Student: The target is an Hpt domain-containing protein from Eubacteriales, and the site is a largely helical surface mixing nonpolar and polar side chains.

Its sequence is: MDKEVFLALLEDSGVNISQALGRFMGNEALFLSFIGKLPEKLQFEPILQALEQEDEEEFYMRVHGLKGMAGNLSIESIHDCAQAILVEFRASKFQNKKKLLSLVEEARRESESLSDLIQQYQKEEKA

The starting nanobody is: QGQLVESGGGLVQPGGSLRLSCADAGDFFGDYSMAWYRQAPGKERELVARIFWDGVAIYADFVKGRFTISRDNAKSTLYLQMNSLKPEDTAMYYCARDEGPRPRYGPSIYWGQGTRVTVSA

In silico complex, binder last:
Amino acid sequence: MDKEVFLALLEDSGVNISQALGRFMGNEALFLSFIGKLPEKLQFEPILQALEQEDEEEFYMRVHGLKGMAGNLSIESIHDCAQAILVEFRASKFQNKKKLLSLVEEARRESESLSDLIQQYQKEEKA
Amino acid sequence: QGQLVESGGGLVQPGGSLRLSCADAGDFFGDYSMAWYRQAPGKERELVARIFWDGVAIYADFVKGRFTISRDNAKSTLYLQMNSLKPEDTAMYYCARDEGPRPRYGPSIYWGQGTRVTVSA
């Protein structure tokens, strides 16, 4: 797919393209290079393991990192998911593990959908 | 959220150098992009440089080649090395932590108090 179609699909997936480009001072190539690294950065196994082990520090650190990364790239869908996890965690820690797990799985689904789109674009660039 | 405290401003002659520092007392310094903004009297605040969590930096067109933004995550400190200063660089310089968009309100930027840079013969 061409770049303009990819950018439109990113926007449909919850990325605020105009805000992101403002943050990157109009450097679209640099923004896209950060986007291209997301499939390797959007790893949920450490978050899920911290939840299973009830490791407060690791869980909080990992989810906060996800929020920061998504926010800096204007990925509003994932940023909002990470924020919802943090709100629940601050309120109840692991007392509501079922709810925390549900919120983490929502963030994972959004992230996997985005990663699939990115990988499809990268694969077509090679072909 | 921690407080951002800038230092290192001052009076300098054209062609001189200054190093600005910004200490972040908050948690998770390494998770955010950090930036320097400036505001000259009667002008809007403008982005000078931004450094992302992985150390990649970008600069406004007017400062490329003269300024270098850097971060020390172990000390939770942001730096701006300013060389070849010109009178038009005279402004209040602000450290900023970009915490990303808020639901309903857009991006959330946390500001320091600022440090003054004056470039005058």

Tutor: All the structures and outcomes here come from computation, not experiment. Residues are numbered sequentially along each chain, without an antibody scheme. Each variant is built on and compared with the best design so far, the template.

Student: In the binder's CDR2, R50 hydrogen-bonds to the backbone of target R23, and F52 rests against target F24 and F34. Would an R50→N, F52→R variant lose grip?

Tutor: Yes, its predicted grip loosens greatly, and no reliable pose emerges. Putting a charge against aromatic rings may hurt, as may losing the hydrogen bond.

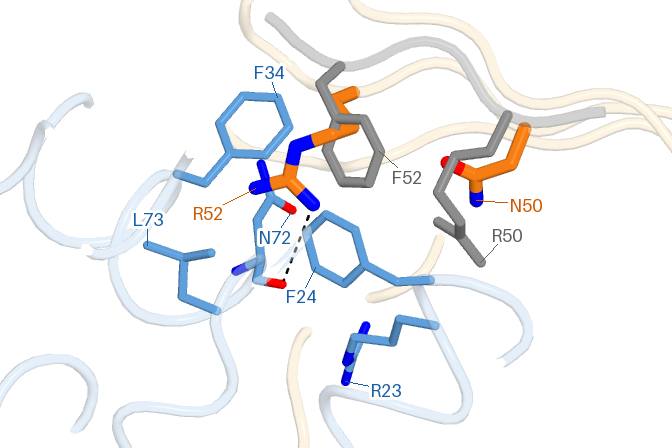
R50→N and F52→R near target R23, F24 and F34, with old side chains gray, new ones orange and target residues blue. These views use one predicted model apiece and draw its polar contacts as dashes; only those that persist from model to model count as bonds in the text.

Student: What is the expected outcome of F52→E alone, at that same aromatic contact?

Tutor: Likely severely impaired, with no settled pose. Target F24 and F34 probably need a nonpolar partner, and a carboxylate is costly to bury.

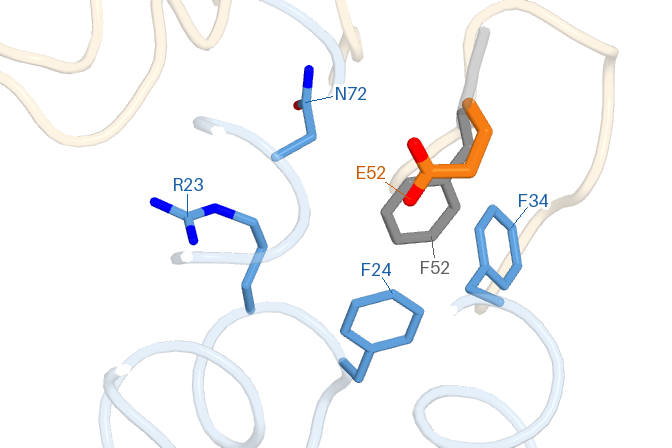
F52→E, overlaid on the template's pose, near target F24 and F34.

Student: Y105 in the binder's CDR3 has no steady contact. Up, down or flat: binding after Y105→G?

Tutor: Flat, as modelled, so the template stays. Glycine grazes target Q19, while binder Y32 and S33 lose some contacts. The ring seems dispensable.

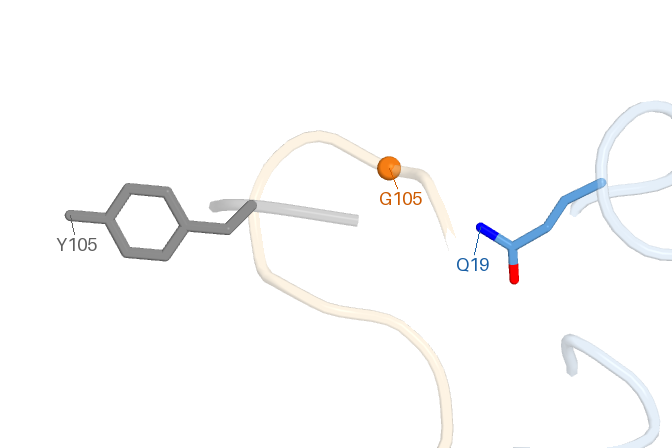
Y105→G near target Q19, with the template overlaid on the new pose.

Student: CDR3's D98 forms a salt bridge with target R23. Would D98→L weaken the hold?

Tutor: Yes, sharply in the prediction, leaving no dependable pose. Leucine is similar in shape but cannot pair with arginine's charge, a likely cause.

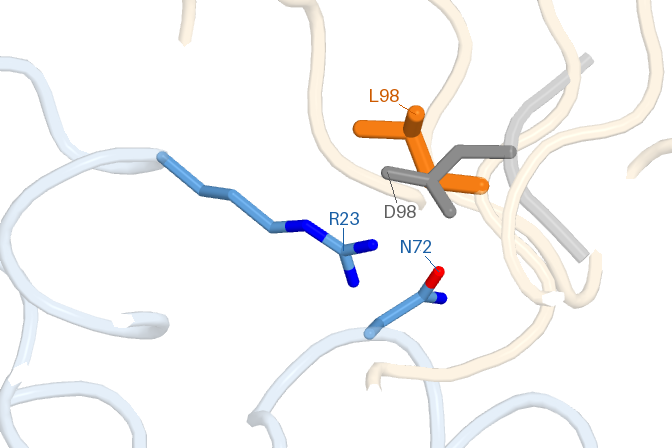
D98→L near target R23 and N72.

Student: CDR1's F28 lies against target Y60, M61 and H64. What is expected from F28→G together with D98→P at the salt bridge?

Tutor: Predicted binding is much poorer than the template's, and the placement is uncertain. Both an aromatic ring and a charge disappear, so the blame cannot be divided.

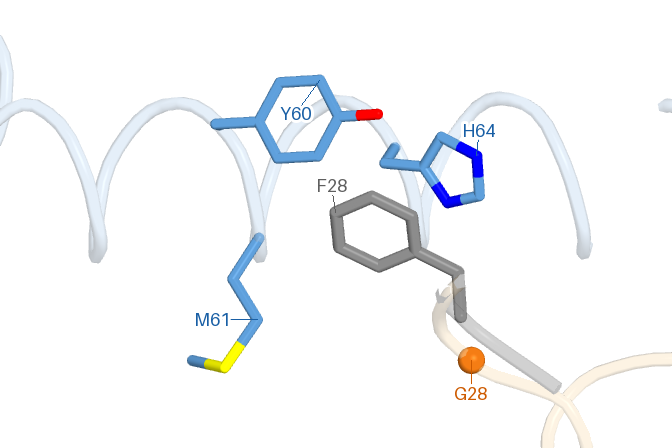
F28→G near target Y60, M61 and H64.

Student: Also in CDR1, D31 hydrogen-bonds to target H64, and S33 to target N72. Up, down or flat after D31→K with S33→K?

Tutor: Predicted binding goes down, without a trustworthy pose. Long, positive lysines may fit poorly where short polar groups make hydrogen bonds.

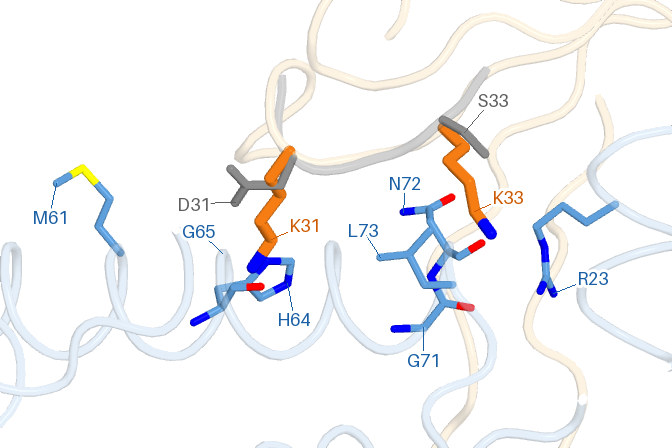
D31→K and S33→K, overlaid on the template's pose, near target H64 and N72.

Student: Would the binder lose grip with D98→S, a small polar replacement for the partner of target R23?

Tutor: Yes, its modelled grip is far looser, with no clear pose. Since serine and leucine both fare badly, the negative charge probably matters more than polarity alone.

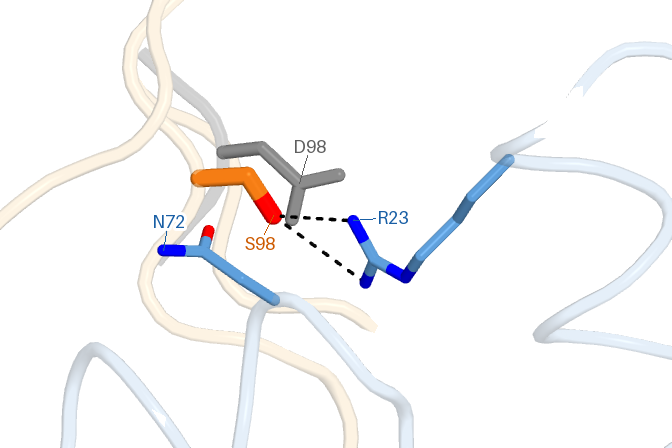
D98→S near target R23 and N72.

Student: Binder F28 touches target Y60, M61 and H64, and binder F52 touches target F24 and F34. How should F28→W with F52→G compare with the template?

Tutor: Likely far worse, and its position on the target is unresolved. Glycine removes the ring that meets the two target phenylalanines, and tryptophan may be too bulky, though its own effect is not isolated.

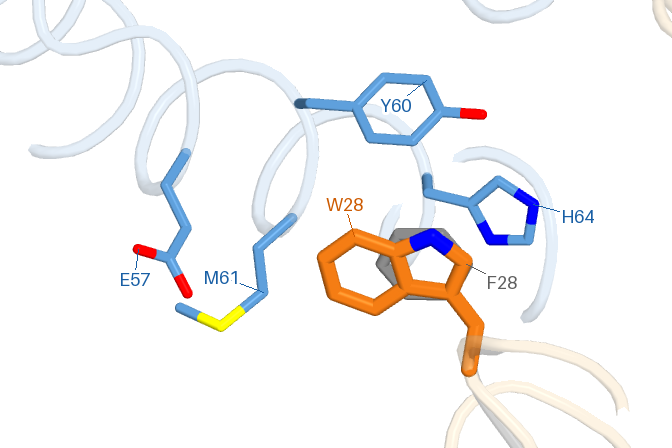
F28→W, overlaid on the template's pose, near target Y60, M61 and H64.

Student: CDR3's R102 has no lasting contact with the target. Up, down or flat after R102→S?

Tutor: Up in the prediction, and this variant becomes the template. S102 touches and hydrogen-bonds to target D80, and binder E99 gains a salt bridge with target K67, though some contacts with target H64 and E76 go. A smaller side chain may let the loop settle closer.

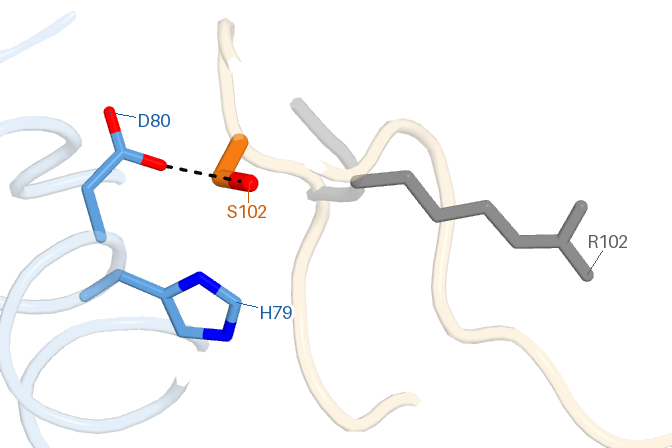
R102→S near target H79 and D80.

Student: CDR2's D54 touches target F34. Would a D54→Y variant lose grip?

Tutor: No, its predicted grip is about the same, so D54 stays. Tyrosine meets target K41 instead, and binder Y105 reaches target V87, but binder S102 loses its hydrogen bond to target D80. Gains and losses may cancel.

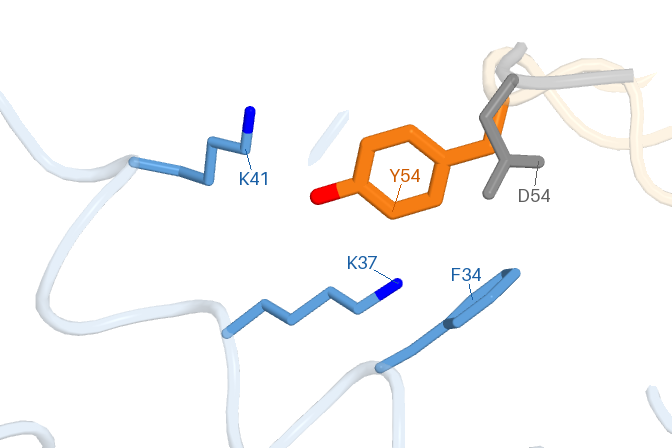
D54→Y near target F34, K37 and K41.

Student: CDR2's I58 sits against target F24 and M25, and binder S102 bonds to target D80. What is the expected outcome of I58→V with S102→D?

Tutor: Likely impaired relative to the template. Valine keeps both neighbours, but D102 finds no steady partner, and the salt bridge from binder E99 to target K67 is lost. Repulsion between the new aspartate and target D80 is plausible, although this pair alone cannot show which change is responsible.

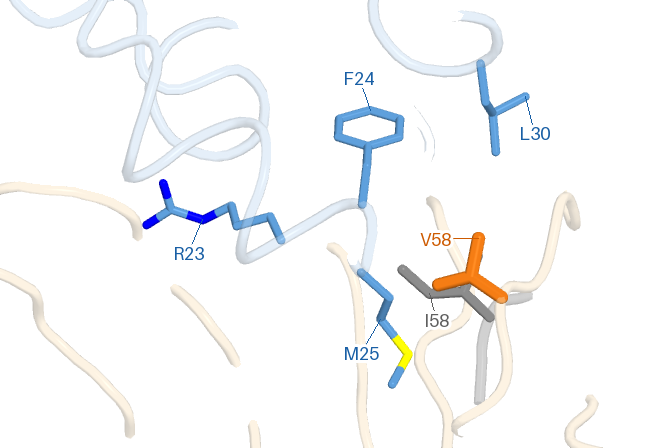
I58→V near target F24 and M25.

Student: Take I58→V by itself, at that same contact with target F24 and M25. Up, down or flat?

Tutor: Computed binding goes up, so the template now carries V58 along with S102. Valine touches only target M25, and the contacts do not explain the gain. The result does point to S102→D as the harmful half of the previous pair.

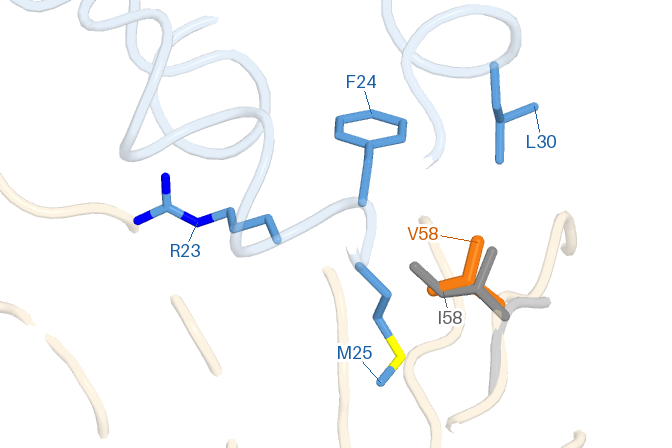
I58→V near target R23, F24, M25 and L30.

Student: Binder R50 still bonds to the backbone of target R23, and binder F52 now touches target F24, F34 and N72. Would R50→K with F52→Y loosen the grip?

Tutor: Yes, the predicted loss is large, conservative as both changes are. Lysine loses the hydrogen bond and packing while keeping a positive charge near target R23. Tyrosine bonds to that backbone and stays against both target rings, but binder F28 and Y32 lose contacts. Uncompensated repulsion or an awkwardly placed hydroxyl could be the cause.

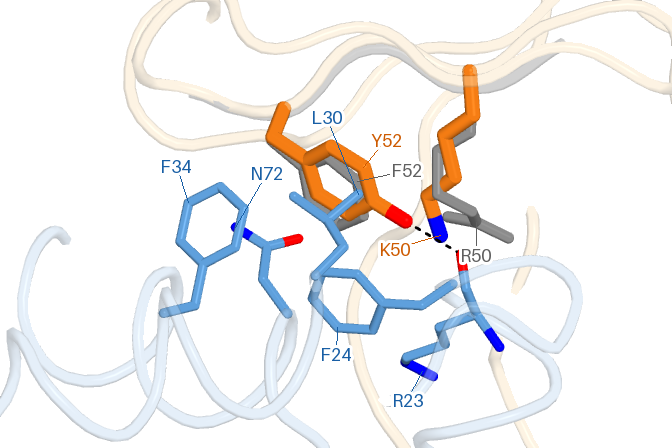
R50→K and F52→Y near target R23, F24 and F34.

Student: CDR2's W53 lies on target F34, M69 and N72, while CDR3's P107 has no consistent contact. What is expected from W53→L with P107→I?

Tutor: Likely improved, and both changes enter the template. Leucine keeps only target N72, while isoleucine reaches target Q19 and R23. Binder D31 gains hydrogen bonds to target H64 and the backbone of G65, though binder Y32 and S33 give up some contacts. New CDR3 packing may help, or the smaller leucine may let the binder shift, but neither change can take the credit alone.

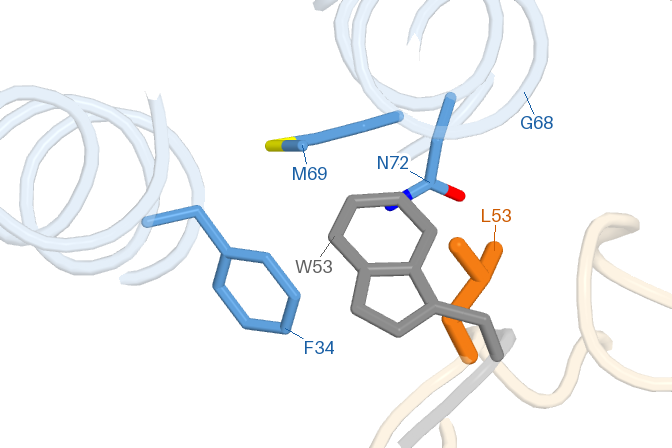
W53→L near target F34, M69 and N72.

Student: Binder V58 touches target M25. Up, down or flat after the reversal V58→I?

Tutor: Flat, as computed, so valine stays. Isoleucine regains target F24, while binder F52 loses touch with target N72. Valine's earlier advantage seems to depend on the surrounding sequence.

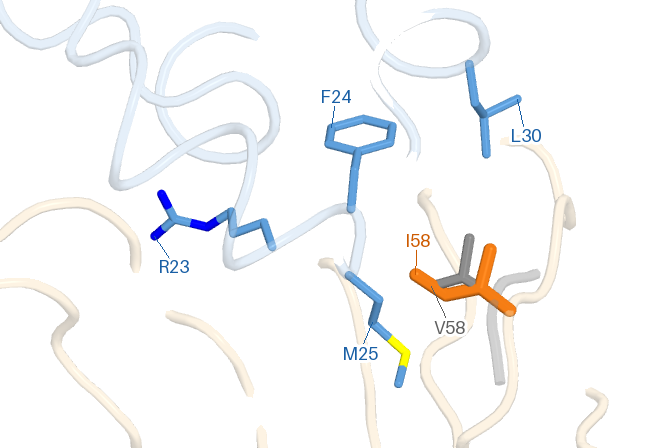
V58→I near target F24 and M25.

Student: Binder L53 contacts target N72, and CDR2's V56 rests on target L30 and F34. Would L53→W with V56→T lose grip?

Tutor: Yes, the modelled grip loosens, and the template stands. Tryptophan spreads over target F34, M69, N72 and L73, and threonine keeps valine's neighbours. Binder Y32 and S33 recover some contacts, but binder D31 loses its bonds to target H64 and G65. The large ring may displace CDR1, or threonine's hydroxyl may suit the nonpolar patch poorly.

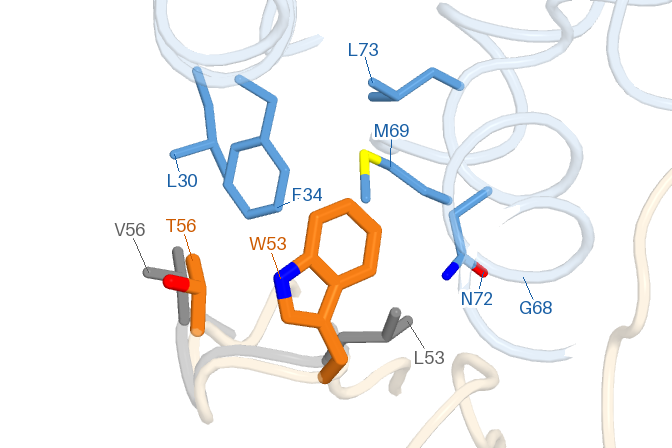
L53→W and V56→T near target L30, F34, M69 and N72.

Student: Which design is best overall?

Tutor: It carries W53→L, I58→V, R102→S and P107→I. It is predicted to bind far better than the starting nanobody, with a confidently modelled interface.

Its sequence is: QGQLVESGGGLVQPGGSLRLSCADAGDFFGDYSMAWYRQAPGKERELVARIFLDGVAVYADFVKGRFTISRDNAKSTLYLQMNSLKPEDTAMYYCARDEGPSPRYGISIYWGQGTRVTVSA

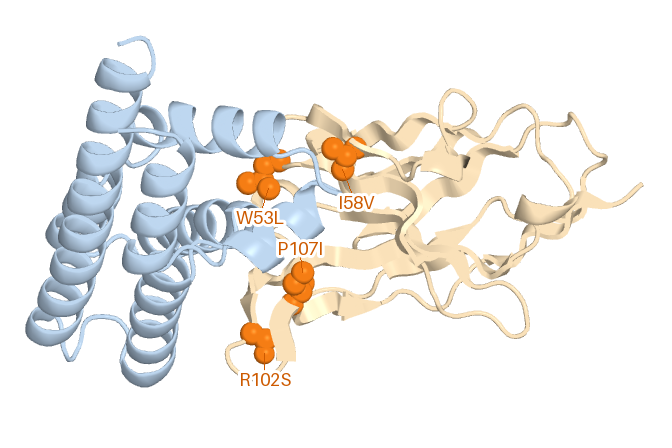
The final complex, with the target pale blue, the binder pale orange and the side chains that differ from the start as orange spheres.

Student: So what does this target want from a binder?

Tutor: The predictions most clearly favor phenylalanine at binder position 52, against target F24 and F34, and a negative aspartate at 98, paired with target R23. They also favor a small, uncharged serine at 102 over arginine or aspartate, although its hydrogen bond to target D80 does not persist in the final model.

Nonpolar binder residues L47, V56 and V58 cover target M25, L30 and F34, and isoleucine serves about as well at 58 in the final setting. Evidence from paired changes is less direct, but it supports binder R50 at the backbone of target R23, binder F28 and D31 at target H64, and leucine at 53 combined with isoleucine at 107.

The predictions argue against a charge at 52, a neutral residue at 98, lysines at 31 and 33 together, and even the mild-looking pair R50→K and F52→Y. Nor do they reward extra contacts for their own sake, since a larger side chain can touch more of the target without improving the design.